Researcher: A tryptophan sits on a helix of this target, a RelE/ParE family toxin from Chitinophagaceae, with acidic and hydrophobic residues nearby. The binder is a nanobody, and numbering runs sequentially along each chain.

The target: MIYNVVFSDRSRKELEESWAWYEERQYGLGDRFSEAVINVIEQIETDPDKGLSRNTRFREAIVKTFPFLVIYRVDKQDKVIFIHSIFHSNRNPRGKYKV

The starting nanobody: QVQLQESGGGSVQAGGSLTLSCAASGYTSSILIMGWFRQAPGKENEGVAAIKLLIGRTTYADSVKGRFTISRDNAKDTVYLRMNSLKPEDTAIYYCASLTRRPRGGERRIYWGQGTQVTVSS

The predicted pose of the binder on its target:
Amino acid sequence: MIYNVVFSDRSRKELEESWAWYEERQYGLGDRFSEAVINVIEQIETDPDKGLSRNTRFREAIVKTFPFLVIYRVDKQDKVIFIHSIFHSNRNPRGKYKV
Amino acid sequence: QVQLQESGGGSVQAGGSLTLSCAASGYTSSILIMGWFRQAPGKENEGVAAIKLLIGRTTYADSVKGRFTISRDNAKDTVYLRMNSLKPEDTAIYYCASLTRRPRGGERRIYWGQGTQVTVSS
Repeated sequence: MIYNVVFSDRSRKELEESWAWYEERQYGLGDRFSEAVINVIEQIETDPDKGLSRNTRFREAIVKTFPFLVIYRVDKQDKVIFIHSIFHSNRNPRGKYKV
Repeated sequence: QVQLQESGGGSVQAGGSLTLSCAASGYTSSILIMGWFRQAPGKENEGVAAIKLLIGRTTYADSVKGRFTISRDNAKDTVYLRMNSLKPEDTAIYYCASLTRRPRGGERRIYWGQGTQVTVSS
């Protein structure tokens, strides 16, 4: 089954900001971060239900090496994986699911 | 699953400019990187410029830095290669390429356009 992957405005901004933060610390580190996120997205596409379910709406997948979660939902009817947030693990978890 | 269509090639005098376009269709949300390669007669395929679509980072071959600019439109399904200060050694077939995310159980794939000729005469 082929899913269309869609990034929310929130997740796109979070990815760009986190990429820039890492790249400012070390040339190429932002690229390693974005590659780690891409690897998680590829894993989600392979097995959309594998991510830890925290509620009926969202799942979480761990970004390897970096302290981030990919928070996503799967719309099996429309065949969409919606990336809600690229969430830094040290932030207040109440913010995980905000629009 | 991705189709690429180049346009904008042609002949130009040294010092001139051309802009190539590459339009992607199909499963374009899977595209990670779009870029340009070129092959001159008797030479190997050479990477020219690339853009990582998710974050917008660009890279260039040393031979074209400062002269060529890769960019994308707001929809990110089309990339452009603006080529300034062209030299005879830029003469080549220019290929658009895209690297996509892994399909289920597979490998990342590179999709290629058919190529567009750029000829720079002295």

How do they meet?

Modeller: The structures and effects here are all computed, with no experiment to confirm them. The binder's CDR2 covers that tryptophan, Trp19, and the target's Phe7 and Leu15. CDR3 brings arginines to the target's Glu35, Glu42 and Glu45, while CDR1 touches its N-terminal stretch and Ile38.

Researcher: What do Ile33Thr and Arg104Ser do to the binder?

Modeller: Predicted binding is about the same, so the parent sequence stays. Position 33 in CDR1 has no steady target contact either way. In CDR3, serine loses Arg104's hydrogen bond to the backbone of the target's Thr46, which suggests that bond is dispensable.

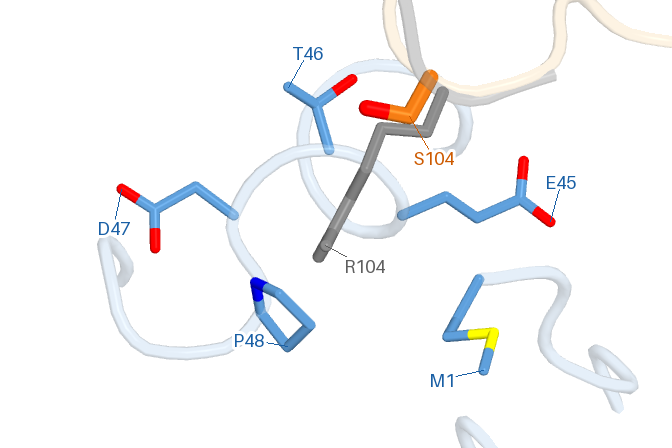
Arg104Ser near the target's Glu45 and Thr46, with the old side chain gray, the new one orange and target residues blue. The close-ups each come from a single predicted structure, whose polar contacts are dashed; the text follows the consensus of the predictions, so the two can differ.

Researcher: And Ser29Asp with Arg57Tyr?

Modeller: That candidate is less likely to bind, by the model, and is dropped. In the parent sequence, Ser29 hydrogen-bonds to the target's Asn4, and CDR2's Arg57 lies against Trp19 while forming salt bridges with Glu23 and Asp31. Trading a positive charge for a negative one overall may suit this acidic surface poorly, but the candidate has no reliable placement to inspect.

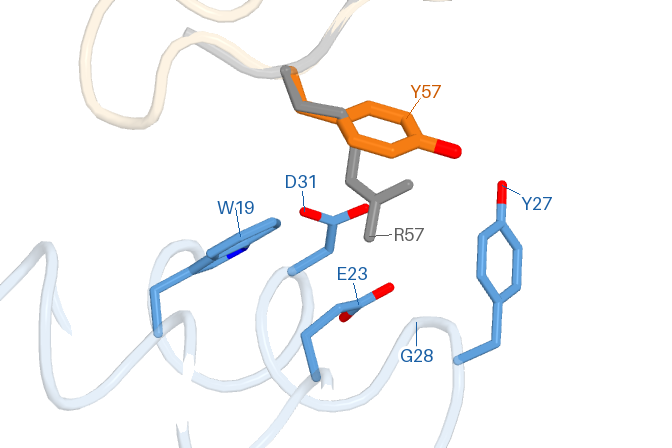
Arg57Tyr overlaid on the parent's pose, by the target's Trp19, Glu23 and Asp31.

Researcher: What about Tyr27Leu and Arg101Val?

Modeller: They are predicted to destabilize the complex and are not kept. The binder's Tyr27 rests on the target's Ile2. Arg101 lies along the target's Val5, Ile41 and Glu42 and pairs with Glu45. Valine lacks that reach and charge, which may be why the docking becomes uncertain.

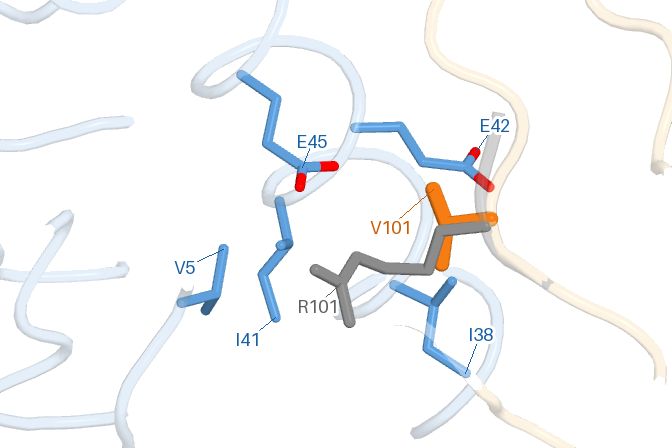
Arg101Val overlaid on the parent's pose, near the target's Ile41, Glu42 and Glu45.

Researcher: Suppose the changes are Tyr27Phe and Ile55Trp?

Modeller: The pair is expected to reduce affinity, so the parent sequence stands. Phenylalanine removes the hydroxyl from the binder's Tyr27, and tryptophan adds bulk where CDR2's Ile55 meets the target's Trp19. Crowding is plausible, but the model settles on no clear arrangement, and either change could be responsible.

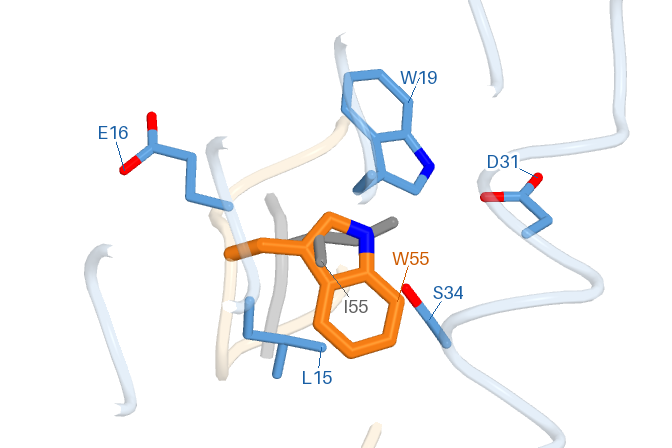
Ile55Trp beside the target's Leu15, Glu16 and Trp19.

Researcher: How do Ile55Leu and Arg101Lys fare?

Modeller: They are predicted to diminish binding and are set aside, with the docking again uncertain. Leucine branches differently against the target's Trp19, and lysine offers Glu45 a charge without arginine's flat, multiply hydrogen-bonding tip. Shape seems to matter at one or both positions.

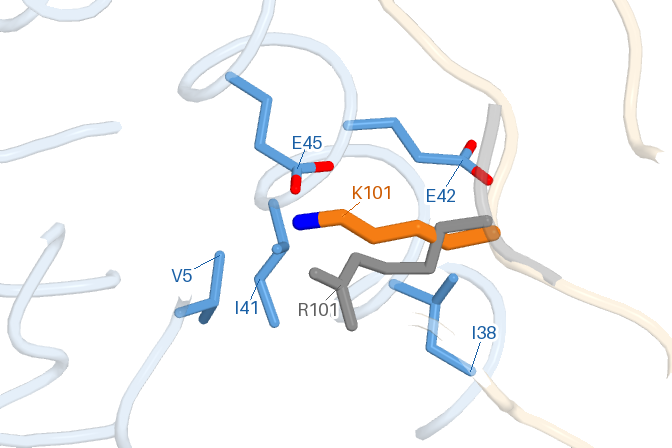
Arg101Lys overlaid on the parent's pose, near the target's Ile41 and Glu45.

Researcher: What happens with Pro103Gly and Arg104Ser?

Modeller: These are predicted to stabilize the complex, and the candidate becomes the parent sequence. Pro103 has no steady contact, whereas glycine grazes the target's Met1, Ile2, Glu45 and Thr46. Ser104 moves from the old Thr46 contact to a backbone-to-backbone hydrogen bond with Met1. The binder's Ser30 gains contact with Ile2 and its Leu54 with Ile38, though its Arg57 and Arg101 lose some contacts. Since Arg104Ser makes little difference alongside Ile33Thr, glycine's flexibility may be what lets CDR3 resettle.

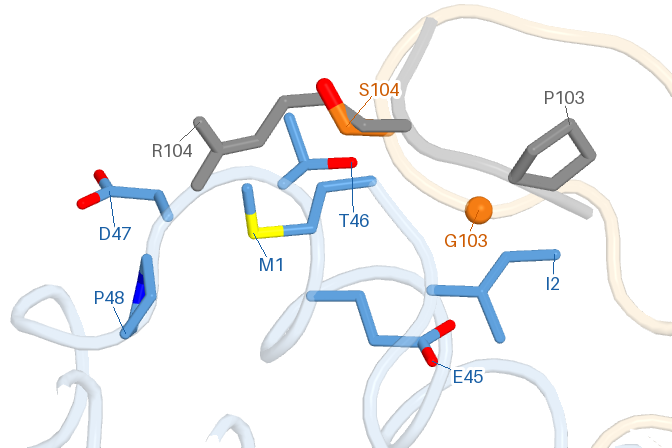
Pro103Gly and Arg104Ser near the target's Met1, Ile2 and Thr46.

Researcher: And Tyr27Lys with Arg108Tyr?

Modeller: By the model, this candidate is far less likely to bind, and it is discarded. The binder's Tyr27 now hydrogen-bonds to the backbone of the target's Ile2, Tyr3 and Asn4. CDR3's Arg108 bridges Glu35 and Glu42 and hydrogen-bonds to Asn39. Tyrosine cannot form those salt bridges, a possible reason no dependable complex emerges.

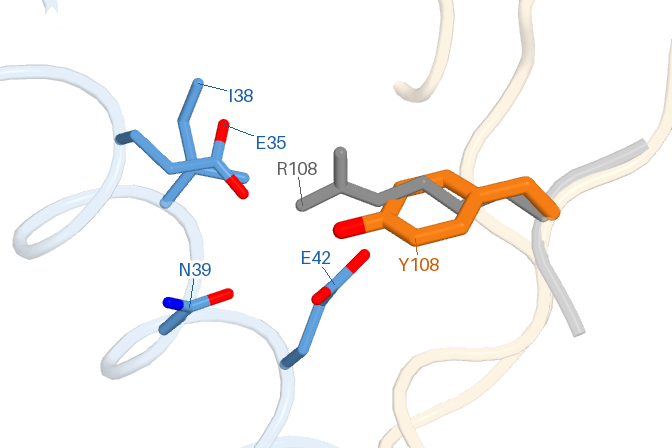
Arg108Tyr overlaid on the parent's pose, facing the target's Glu35, Asn39 and Glu42.

Researcher: What comes of Leu54Phe and Gly103Tyr?

Modeller: They are expected to reduce affinity sharply and are not adopted. Phe54 touches the same target residues as leucine: Phe7, Leu15 and Ile38. Tyr103 settles on the target's Ile2, while the binder's Ser30 loses that contact and its Arg101 loses a hydrogen bond to the Tyr3 backbone. The added bulk may displace neighbours, though the contacts hardly explain so large a drop.

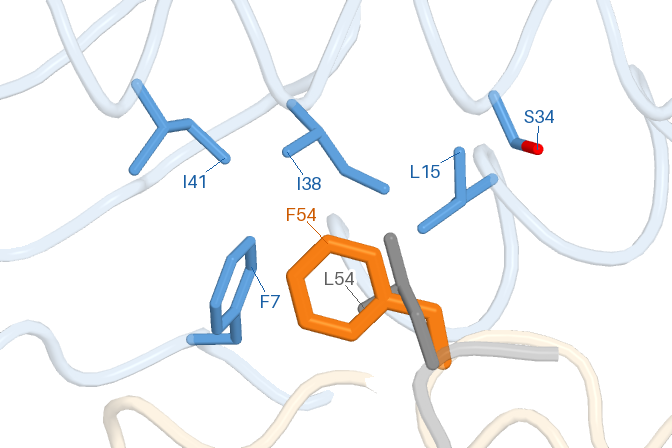
Leu54Phe against the target's Phe7, Leu15 and Ile38.

Researcher: How about Tyr27Gln and Leu32Ile?

Modeller: Together they are predicted to boost binding, and both join the parent sequence. Gln27 gives up the tyrosine's contacts with the target's N-terminal stretch, and the binder's Ser104 loses its bond to Met1. Ile32 keeps leucine's hydrophobic contact with the target's Ile38, while the binder's Arg57 regains a hydrogen bond to the target's Tyr27 and close contact with Asp31. The contacts give no clear reason for the gain, but tyrosine is evidently not essential at binder position 27.

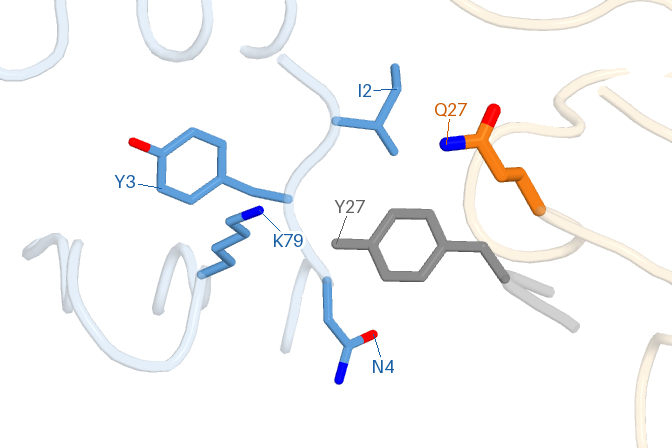
Tyr27Gln near the target's Ile2, Tyr3 and Asn4.

Researcher: What do Leu54Arg and Ile55Arg do?

Modeller: They are predicted to destabilize the complex severely, so neither is kept, and the model cannot place the binder with confidence. Leu54 and Ile55 cover the target's Phe7, Leu15, Trp19 and Ile38. Burying charges on that hydrophobic patch is probably costly, even with acidic residues nearby.

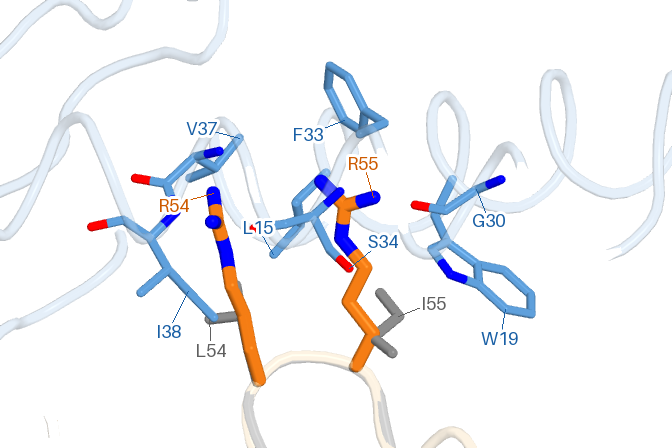
Leu54Arg and Ile55Arg overlaid on the parent's pose, by the target's Leu15, Trp19 and Ile38.

Researcher: And Arg57Ser with Arg102Lys?

Modeller: Expected affinity hardly moves, and the parent sequence stays. Ser57 replaces arginine's salt bridges and aromatic contacts with a hydrogen bond to the target's Asp31. In CDR3, Lys102 keeps the backbone hydrogen bond and close contact with the target's Glu42 but loses the salt bridge. Those salt bridges appear optional, so lost charge alone may not explain the Ser29Asp and Arg57Tyr result.

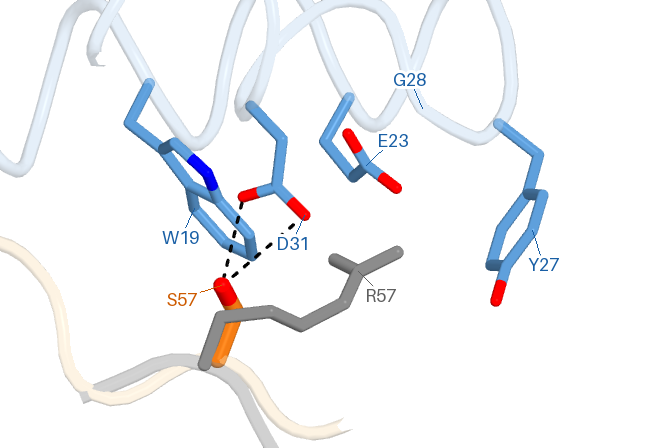
Arg57Ser near the target's Trp19, Glu23 and Asp31.

Researcher: What about Leu99Lys and Ile110Val?

Modeller: This candidate is more likely to bind, by the model, and takes over as the parent sequence. Neither CDR3 position steadily touches the target before or after, and the binder's Arg57 loses its hydrogen bond to the target's Tyr27. The contacts leave the gain unexplained, though loop shape or overall charge could contribute.

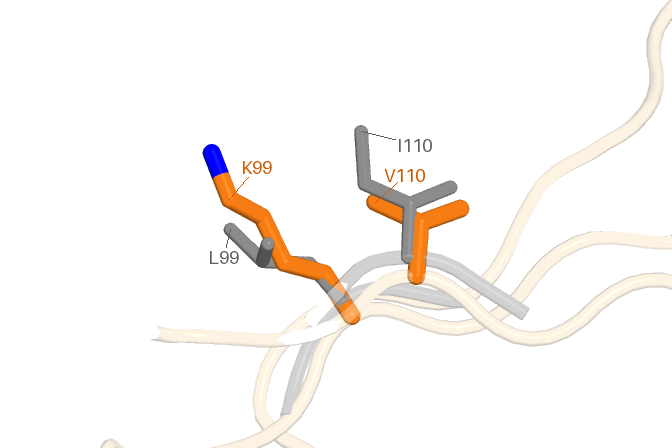
Leu99Lys and Ile110Val, with no target residue close enough to draw.

Researcher: How do Arg101Tyr and Arg108Ile fare?

Modeller: They are predicted to diminish binding greatly and are dropped. The binder's Arg101 lies across the target's Ile38, Ile41 and Glu42, bonds to the Tyr3 backbone and pairs with Glu45, while Arg108 engages Glu35 and Glu42. Neutral replacements leave those acids without these partners, which may be why the docking is unresolved.

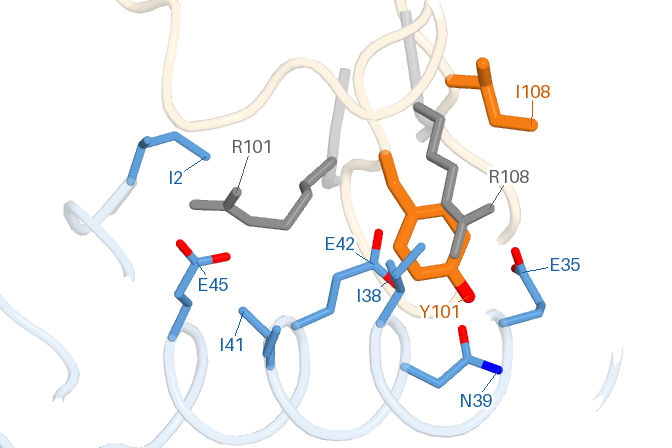
Arg101Tyr and Arg108Ile overlaid on the parent's pose, along the target's Glu35, Glu42 and Glu45.

Researcher: And Ile33Thr with Arg109Lys?

Modeller: Predicted stability is essentially unchanged, as is the parent sequence. Neither position has a steady target contact, old or new. The salt bridge between the binder's Lys52 and the target's Asp31 disappears, apparently at little cost.

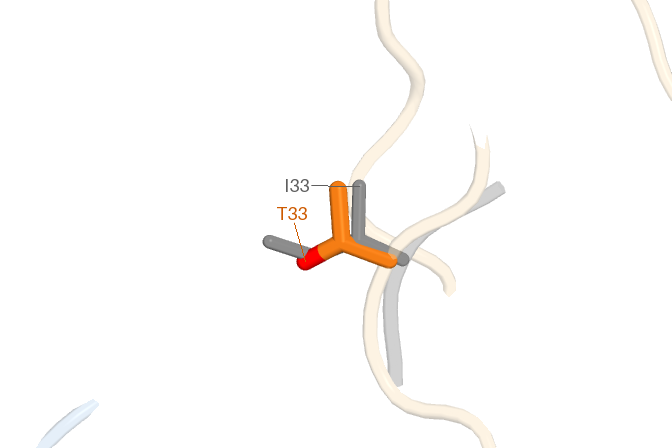
Ile33Thr, with no target residue close enough to draw.

Researcher: What happens with Glu107Pro and Arg109Lys?

Modeller: The model finds this candidate about as likely to bind, so it is not carried forward. Both CDR3 positions stay free of steady target contacts, and the loop seems to tolerate proline's rigidity here.

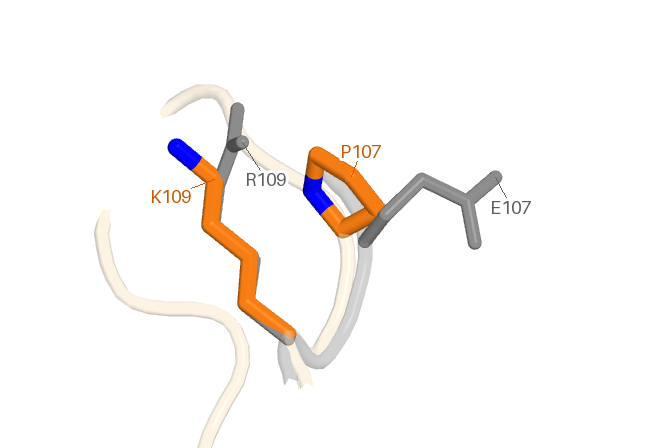
Glu107Pro and Arg109Lys, with no target residue near enough to show.

Researcher: What about Arg101Tyr with Arg108Ser?

Modeller: A large reduction in affinity is expected, and the parent sequence stands. No trustworthy arrangement emerges. Small, polar serine does no more than isoleucine to rescue the Tyr101 candidate, consistent with a need for salt bridges to the target's Glu35, Glu42 or Glu45. The two arginines' shares cannot be separated.

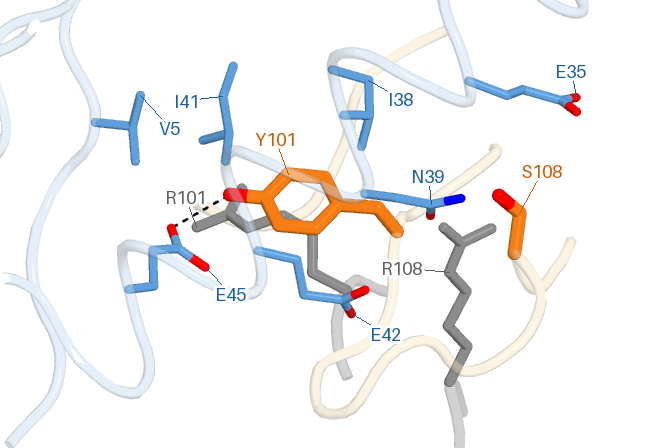
Arg101Tyr and Arg108Ser overlaid on the parent sequence's site is represented by the target's Glu35, Glu42 and Glu45.

Researcher: And Ile33Thr with Glu107Pro?

Modeller: Predicted binding holds level, and neither change is kept. Both positions lack steady target contacts before and after, matching their tolerance in other pairings.

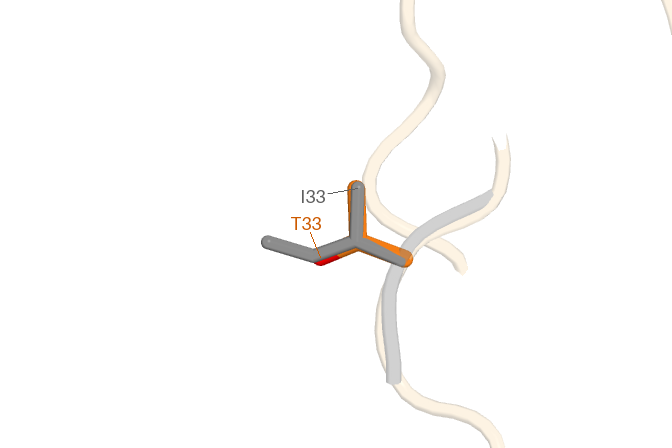
Ile33Thr, with no target residue near enough to show.

Researcher: Which design comes out best overall?

Modeller: The one carrying Tyr27Gln, Leu32Ile, Leu99Lys, Pro103Gly, Arg104Ser and Ile110Val. By the model, it is far more likely to bind than the start, and its interface is confidently predicted.

Its sequence: QVQLQESGGGSVQAGGSLTLSCAASGQTSSIIIMGWFRQAPGKENEGVAAIKLLIGRTTYADSVKGRFTISRDNAKDTVYLRMNSLKPEDTAIYYCASKTRRGSGGERRVYWGQGTQVTVSS

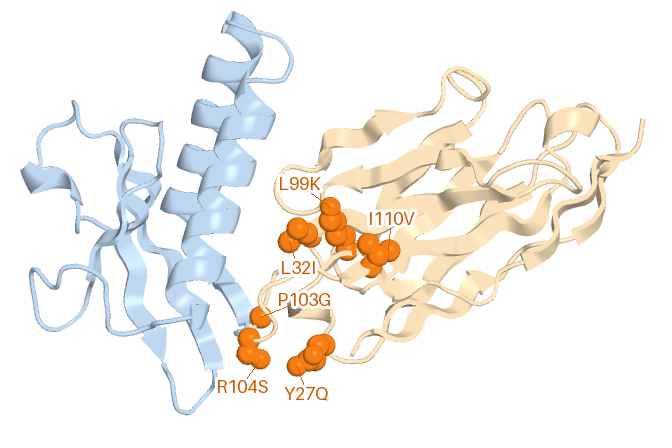
The final complex, with the target pale blue, the binder pale orange and side chains that differ from the start as orange spheres.

Researcher: So what does this target want from a binder?

Modeller: The predictions favor moderately sized aliphatic side chains on its hydrophobic patch: the binder's Leu54 and Ile55 over the target's Phe7, Leu15 and Trp19, with Ile32 against Ile38. On the acidic helix they favor arginine at binder position 101, reaching across Ile41 to Glu45, and at 108, spanning Glu35 and Glu42. Small residues at 103 and 104 appear to suit CDR3, while binder positions 33, 57, 102, 107 and 109 tolerate some substitution.

Because the changes come in pairs, individual blame is uncertain. Still, the predictions argue against charges or large rings at binder positions 54 and 55, bulk at 103, and replacing Arg101 or Arg108.